# Designing a minibinder against ribosomal protein L11 methyltransferase

The starting design is an 80-residue minibinder that lays a strand and two helices against the 50S ribosomal protein L11 methyltransferase of an unclassified Anaerolineae bacterium.

Target sequence, possibly a single domain: MKLGANFALGVDTDEAAVKVSRENADVNGIAAGQFTLGIGSVPEILEGRFGVRSAPLVLANILAPVIIRLFDDGLADLVAPGGVLILSGILQEQVESVVSAAQAHGMELIEKKQMGDWVALLVQDSRVEDQDQSRITNHDSRISIL

Starting design: SNFFLAKIALNKKKKKKLDKKILEEIIELLLIFAERIYKIQYSNLSDEEKIKQIRKTRILIISLIISVLERYEKELKKSQ

A model of the two together, with the target as the first chain:
């Protein structure tokens, strides 16, 4: 598979977790050129420690309180123009607080999908689709995750 | 706390948005694995084994997401 120099970056603040993740990726046939692993979090990515500062697809698969803190750390800034952020690991009762955090950082909910008690949210920068903010289709969005 | 970025290397002259269909596939994978992680968390396994199995599950999710993105890139190249 040839998708460029760095296809995916995974980070974790726990060095042992990074080592286990690399070992498991090797067992599952994920080549090092497809998946870079680093020790750190949002601020370390933003400063360029891992060779990329933003991406067209960002995933935060972690507990809702951590997602909210990551927004304060600059999570929305990791999303490249025209890109999306998928948030998962969210219980239904936590959705409103996570959406509020996303909105406070300039992101809007595009889609919500639920399976059992678990929710995933698709959000994006509210100013991305059009240079004219008054015509962004998100104004009349019927965003629901089935 | 794992955090995953995906960058799709596309034509340098074009801004590229991910197809909504591909995003929905990724969302469904994340929800399926949230249920799997929930079952591990509430199982009778020791705390140490729960952590181990959850970490393995997270890497599997990433592997499958990478596979989805690889398929999308191949489909894009065929349409060029």
């Amino acid at each position: 598979m040839k998708l460029g120099a760095n296809f995916a970056l995974g980070v974790d603040t726990d060095e042992a977790a990074v080592k286990v993740s690399r070992e498991n990726a090797d067992v599952n046939g994920i080549a090092a050129g497809q998946f870079t692993l680093g020790i750190g979090s949002v601020p370390e990515i933003l400063e360029g420690r891992f060779g990329v500062r933003s991406a067209p697809l960002v995933l935060a698969n972690i507990l809702a309180p951590v997602i909210i803190r990551l927004f304060d750390d600059g999570l929305a800034d990791l999303v490249a123009p025209g890109g999306v952020l998928i948030l998962s690991g969210i219980l239904q009762e936590q959705v409103e607080s996570v959406v509020s955090a996303a909105q406070a950082h300039g992101m809007e909910l595009i889609e919500k999908k639920q399976m059992g008690d678990w929710v995933a949210l698709l959000v994006q920068d509210s100013r991305v689709e059009d240079q004219d903010q008054s015509r962004i289709t998100n104004h009349d969005s019927r965003i629901s995750i089935l | 706390s794992n955090f995953f970025l995906a960058k799709i290397a596309l034509n340098k002259k074009k801004k590229k948005k991910l197809d909504k269909k591909i995003l929905e596939e990724i969302i469904e994978l994340l929800l399926i694995f949230a249920e799997r992680i929930y079952k591990i968390q509430y199982s009778n396994l020791s705390d140490e084994e729960k952590i181990k199995q959850i970490r393995k599950t997270r890497i599997l999710i990433i592997s499958l997401i990478i596979s989805v993105l690889e398929r999308y890139e191949k489909e894009l190249k065929k349409s060029q």

All structures and outcomes here are computed, not measured, and real binding may differ.

The binder's strand touches target Phe35 and Ile45. Its first helix covers the target's sheet around Ile86 and Trp118, while its second runs along target Ala17, Val20 and Asn24 toward Phe7. Each variant is made from the incumbent, the best design so far, and compared with it.

## I66M

The mutation is I66M, and the predicted hold on the target is tighter. Ile66, in the binder's second helix, rests against target Phe7 and Ile30, whereas methionine only grazes Ala8 and Gln34. The binder shifts, bringing its Ala6 onto target Leu59 and breaking the hydrogen bond from its Glu70 to target Gln34. The gain may come from this repositioning, since local packing does not explain it. I66M is carried forward.

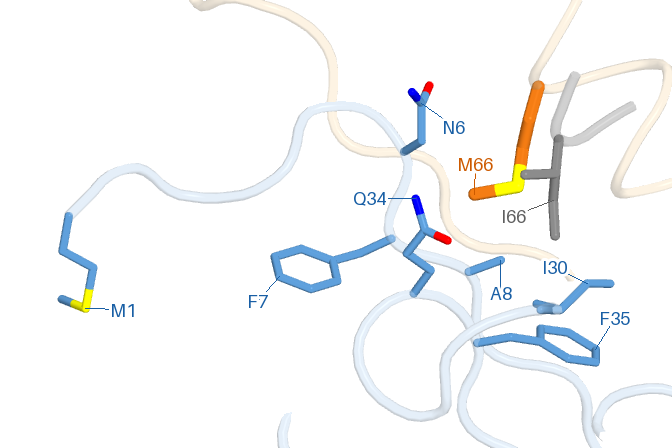
I66M, with the old side chain in gray, the new in orange, and target residues including Phe7, Ala8, Ile30 and Gln34 in blue. Here and below, any dashes link polar atoms that lie close in one sampled model; a bond that most other predictions lack is treated as absent in the text.

## L10P+I32V

According to the prediction, L10P+I32V makes the binder worse at holding the target. Binder Leu10, in the loop after the strand, has no steady partner, and proline merely brushes target Asp140. Val32 keeps isoleucine's contact with target Met115. The pose moves, separating binder Ala6 from target Leu59 and breaking a backbone hydrogen bond between binder Lys7 and target Ala8. Proline may disturb the neighboring strand, though its effect is not isolated.

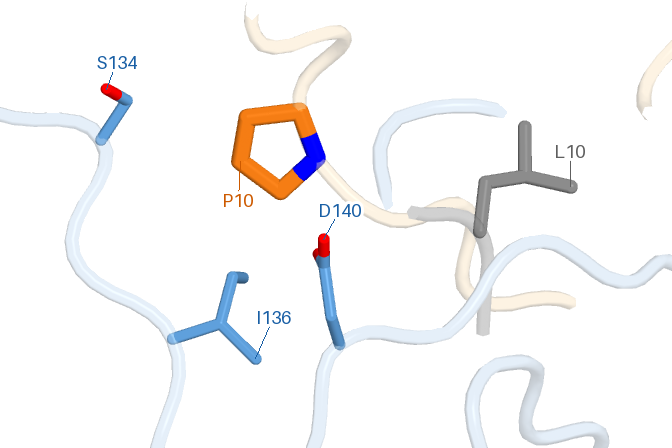
L10P near target Ser134, Ile136 and Asp140, with the old binder laid onto the new pose.

## A34Q

Against the incumbent, A34Q is predicted to give a better binder. Ala34, in the binder's first helix, touches target Trp118. Glutamine keeps that contact, reaches target Gly89 and hydrogen-bonds to Asn61. This polar reach plausibly outweighs the contacts that binder Phe4, Ala6 and Lys7 lose as the pose shifts. A34Q joins I66M in the incumbent.

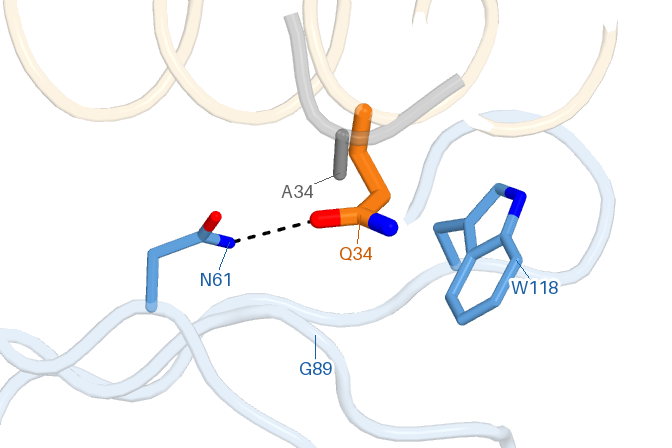
A34Q with target Asn61, Gly89 and Trp118.

## L5W+I32V

Under L5W+I32V, modelled binding is essentially unaffected. In the binder's strand, Leu5 pairs its backbone with target Leu9 and contacts Ala55 and Val58. Tryptophan instead lies against target Val11, Ile45 and Leu78, perhaps an even trade. Binder Val32 still meets target Met115. Neither mutation is kept.

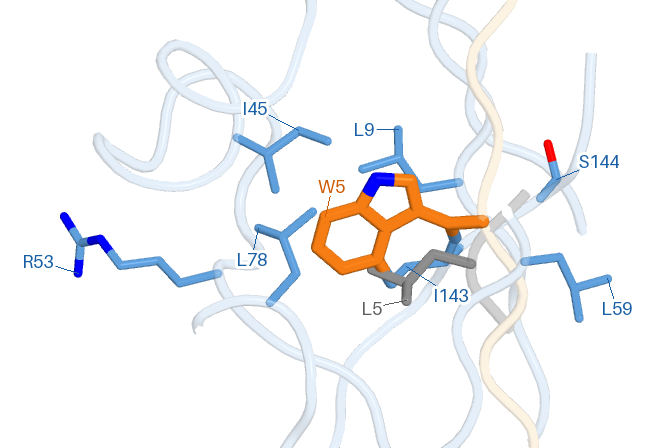
L5W with target residues including Leu9, Ile45 and Leu78.

## L31Y

L31Y is expected to weaken the complex greatly. Leu31, on the binder's first helix, nestles among target Lys113, Gln114, Met115, Trp118, Val119 and Ala120. With tyrosine, the binder cannot be placed reliably, so its new contacts are unknown. A rigid, hydroxyl-bearing ring is probably too large for a site that fits leucine.

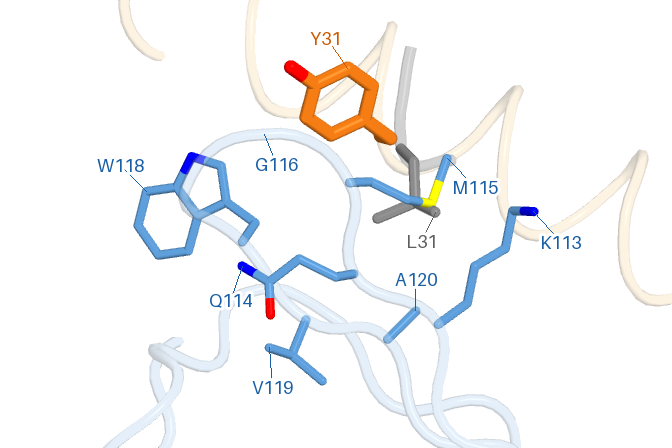
L31Y with target residues including Lys113, Met115, Trp118 and Ala120.

## F3W+I65E

F3W+I65E leaves the design a weaker binder in the prediction. Binder Phe3 sits against target Val11, Val42 and Ala60, while tryptophan, in a shifted pose, only skims target Ile62. In the second helix, glutamate loses most of Ile65's contact with target Leu59. Either the bulkier ring or a charge beside a hydrophobic surface could be responsible.

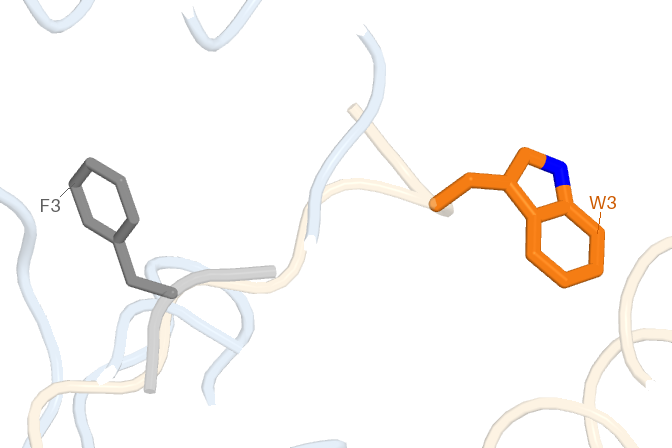
F3W, with the old binder laid onto the new pose and no target residue near enough to draw.

## L5I+K7I

The mutations are L5I+K7I, and the predicted hold is far tighter. The binder's strand changes register: the backbone partner of position 5 moves from target Leu9 to Val11, and that of position 7 from target Phe7 to Leu9.

Ile5 now contacts target Val11 and Ile62. Ile7 takes over target Ala55 and Val58 from the old Leu5 and also meets Leu9, Ile45 and Leu78. Binder Asn2, Phe3 and Phe4 gain contacts too. Isoleucine is β-branched and hydrophobic, which likely suits both strand pairing and this nonpolar surface, but neither mutation can be credited alone. Both are carried forward.

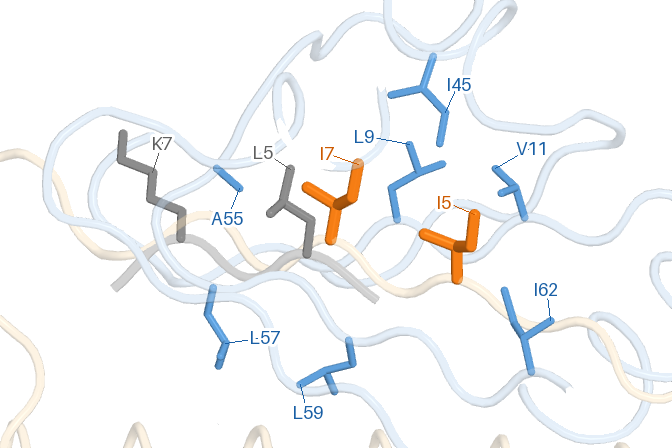
L5I+K7I with target residues including Leu9, Val11, Ile45 and Ile62, the old binder laid onto the new pose.

## K15G

According to the prediction, K15G makes the binder no better or worse at holding the target. Neither residue at this loop position makes a lasting contact, which probably explains the indifference. Lys15 stays.

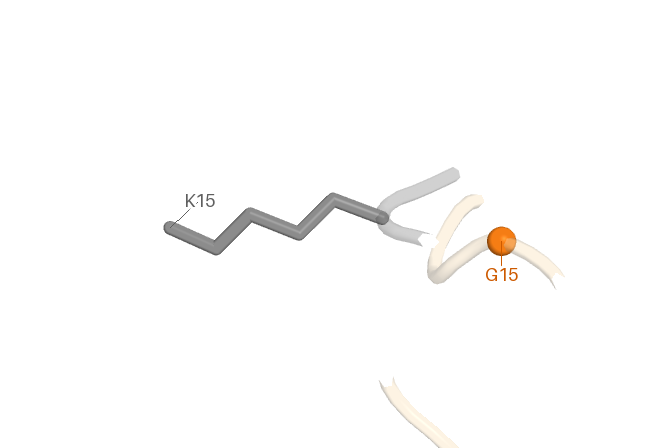
K15G, with the old binder laid onto the new pose and no target residue in drawing range.

## A6L

Against the incumbent, A6L is predicted to give a poorer binder. Both residues at this strand position touch target Leu59 and pair with its backbone. The losses lie elsewhere: binder Asn2, Ile5 and Met66 part from target Leu63, Ile62 and Phe7, respectively, although binder Lys17 gains target Gly82. Making room for leucine may unsettle the surrounding packing.

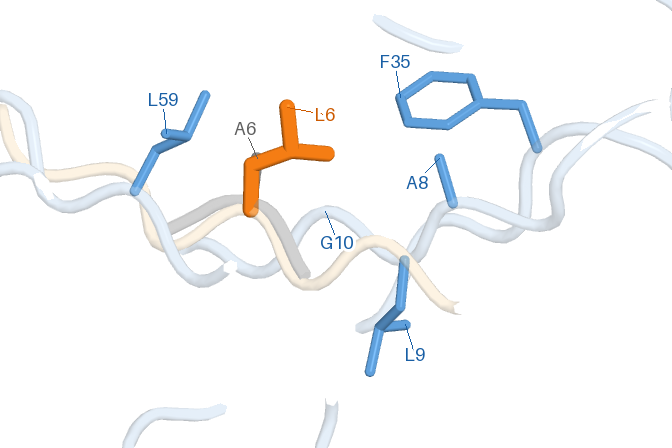
A6L with target Ala8, Leu9, Gly10, Phe35 and Leu59.

## F33Y

Under F33Y, computed binding is about the same. Phe33, in the binder's first helix, has no stable contact, while tyrosine reaches target Asn61. Binder Arg58 trades its hydrogen bond to Asn61 for a salt bridge with target Asp12, and binder Glu35 trades its bond to target Trp118 for contact with Met115. These exchanges seem to cancel, and Phe33 stays.

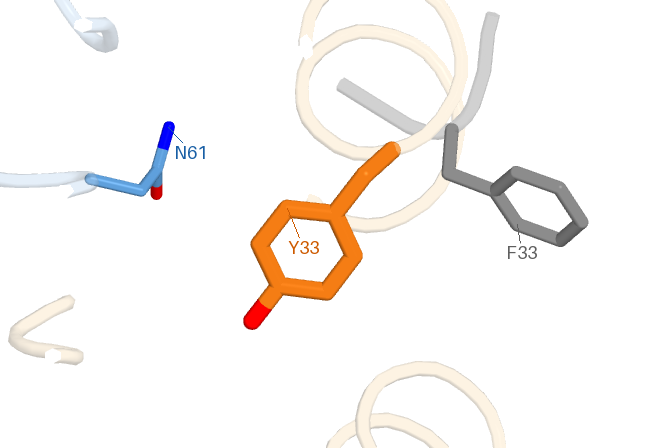
F33Y with target Asn61.

## Y38N

Y38N is expected to leave the complex about as strong as before. Tyrosine and asparagine both lean on target Trp118 from the binder's first helix, so an aromatic ring appears unnecessary here. The incumbent stands.

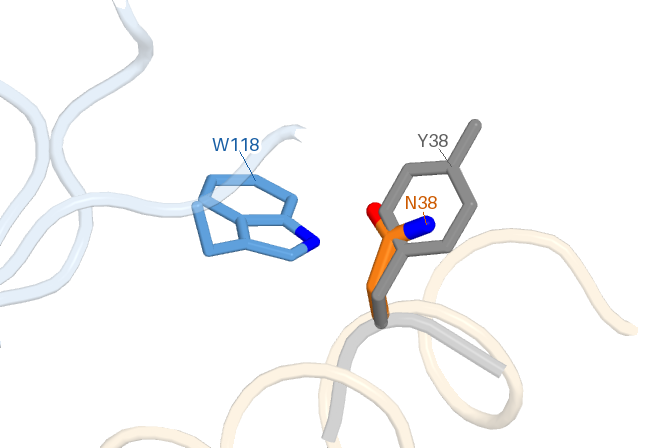
Y38N with target Trp118.

## F3Y

F3Y yields an equally good binder in the prediction. The ring on the binder's strand stays among target Thr13, Ser41, Ile62, Val66 and Leu70, and tyrosine adds a hydrogen bond to Ser41. Losing contact with target Asp12, along with some packing by binder Asn2 and Ile5, may offset that bond. Phe3 is retained.

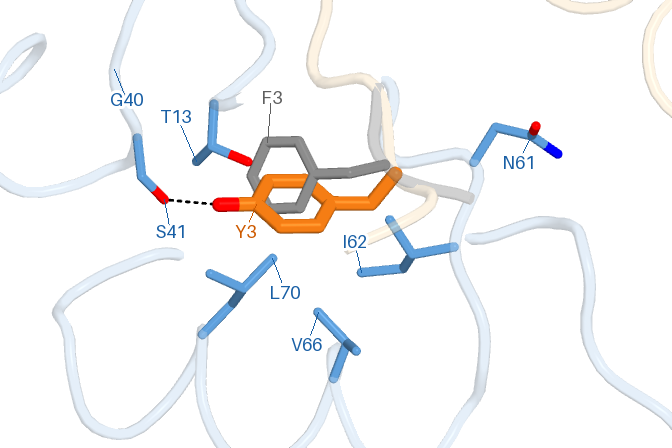
F3Y with target residues including Thr13, Ser41, Ile62, Val66 and Leu70.

## I32P+S63K

With I32P+S63K, the predicted hold is looser. Binder Pro32 still touches target Met115. In the second helix, Lys63 keeps serine's contact with target Ile30 and adds a hydrogen bond to the backbone of Asn28. However, binder Leu31 loses target Trp118, and binder Ile5 loses its packing against target Val11. Proline lacks the amide hydrogen that a helix uses and may distort this one beside Leu31, but the lysine could also contribute.

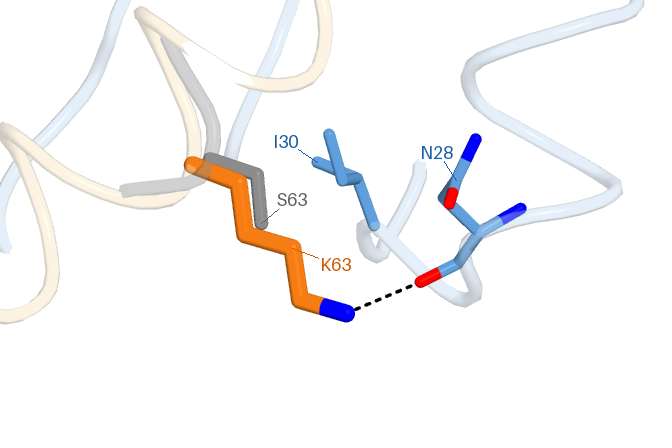
S63K with target Asn28 and Ile30.

## A9P+K74E

A9P+K74E is predicted to make the binder no better or worse at holding the target. At the end of the binder's strand, proline gives up Ala9's backbone hydrogen bond with target Phe7, yet still touches that residue and adds target Val52, possibly in compensation. Binder position 74, in the second helix, has no steady partner with either charge. Neither mutation is adopted.

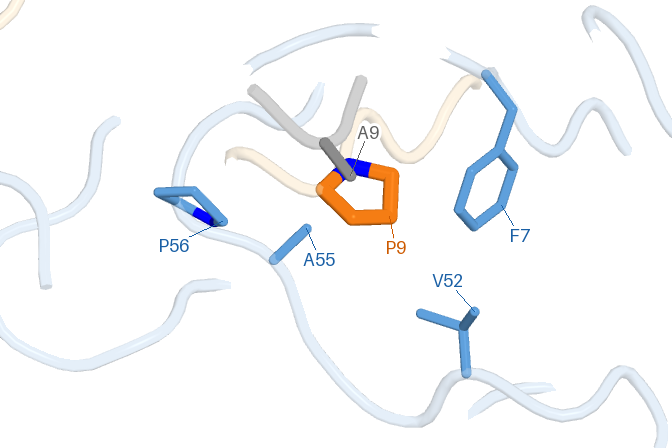
A9P with target Phe7, Val52, Ala55 and Pro56.

## I32G

Against the incumbent, I32G leaves predicted binding about unchanged. Glycine retains only a trace of binder Ile32's contact with target Met115, so that packing seems dispensable. The result also suggests that losing isoleucine's side chain is not what hurts I32P+S63K. Ile32 stays.

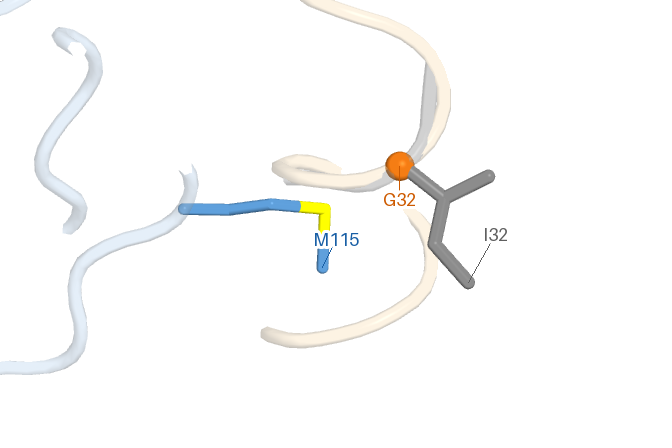
I32G with target Met115.

## F4W

Under F4W, modelled binding is much the same. Phe4, in the binder's strand, lies over target Gly10 and pairs with the backbone of Asn61. Tryptophan only brushes target Val11, Ala60, Asn61 and Ile62, while binder Ile5 swaps target Ile62 for Leu70. The contacts look poorer overall and do not explain the even outcome. Phe4 is retained.

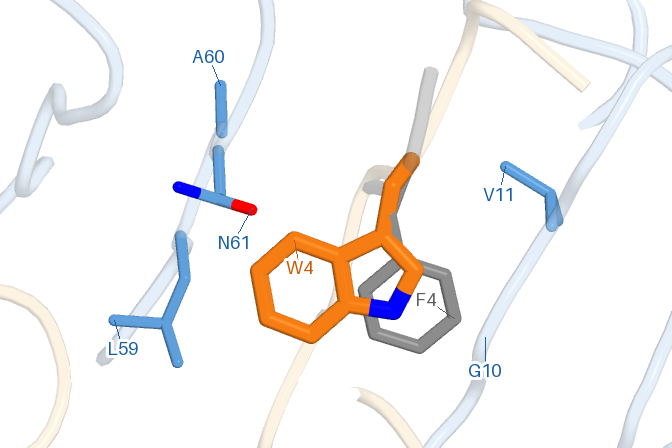
F4W with target Gly10, Val11, Leu59, Ala60 and Asn61.

## R36E

R36E is expected neither to strengthen nor to weaken the complex. This position in the binder's first helix has no steady target contact with either charge. Neighboring Glu35 loses its hydrogen bond to target Trp118, apparently at little cost. The mutation is not kept.

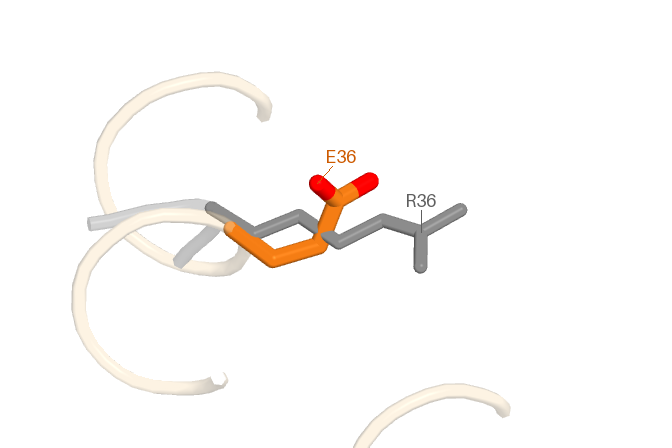
R36E, with no target residue close enough to draw.

## What this target wants from a binder

The best design carries L5I+K7I+A34Q+I66M. It is predicted to bind far better than the starting design, and its interface is modelled with confidence.

Final sequence: SNFFIAIIALNKKKKKKLDKKILEEIIELLLIFQERIYKIQYSNLSDEEKIKQIRKTRILIISLIMSVLERYEKELKKSQ

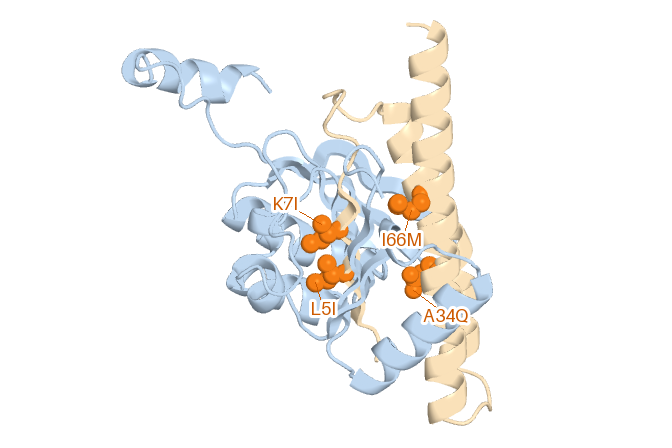
The final complex, with the target in pale blue, the binder in pale orange and the side chains of L5I+K7I+A34Q+I66M as orange spheres.

The predictions favor a binder strand that pairs on both edges, with target Phe7, Leu9 and Val11 on one side and Leu57, Leu59 and Asn61 on the other. Isoleucines at binder positions 5 and 7, introduced together, give the largest predicted gain. Position 3 accepts phenylalanine or tyrosine, and position 6 does better with alanine than with leucine.

On the first helix, the predictions favor leucine at 31, seated between target Lys113 and Ala120, and glutamine at 34, reaching target Asn61. On the second, they favor flexible methionine at 66, which ends up against target Asn6, Phe7 and Ala8. Binder Arg55 forms a salt bridge with target Asp12 and binder Ile59 contacts target Phe35, though no variant tests either.

The predictions argue most strongly against tyrosine at binder position 31, and also against added bulk at 6. Proline at 10 or 32, tryptophan at 3 and glutamate at 65 are suspect, but each appears only alongside another mutation. Changes at binder positions 15, 36 and 74, away from the interface, bring no predicted gain, and an extra hydrogen bond does not guarantee one.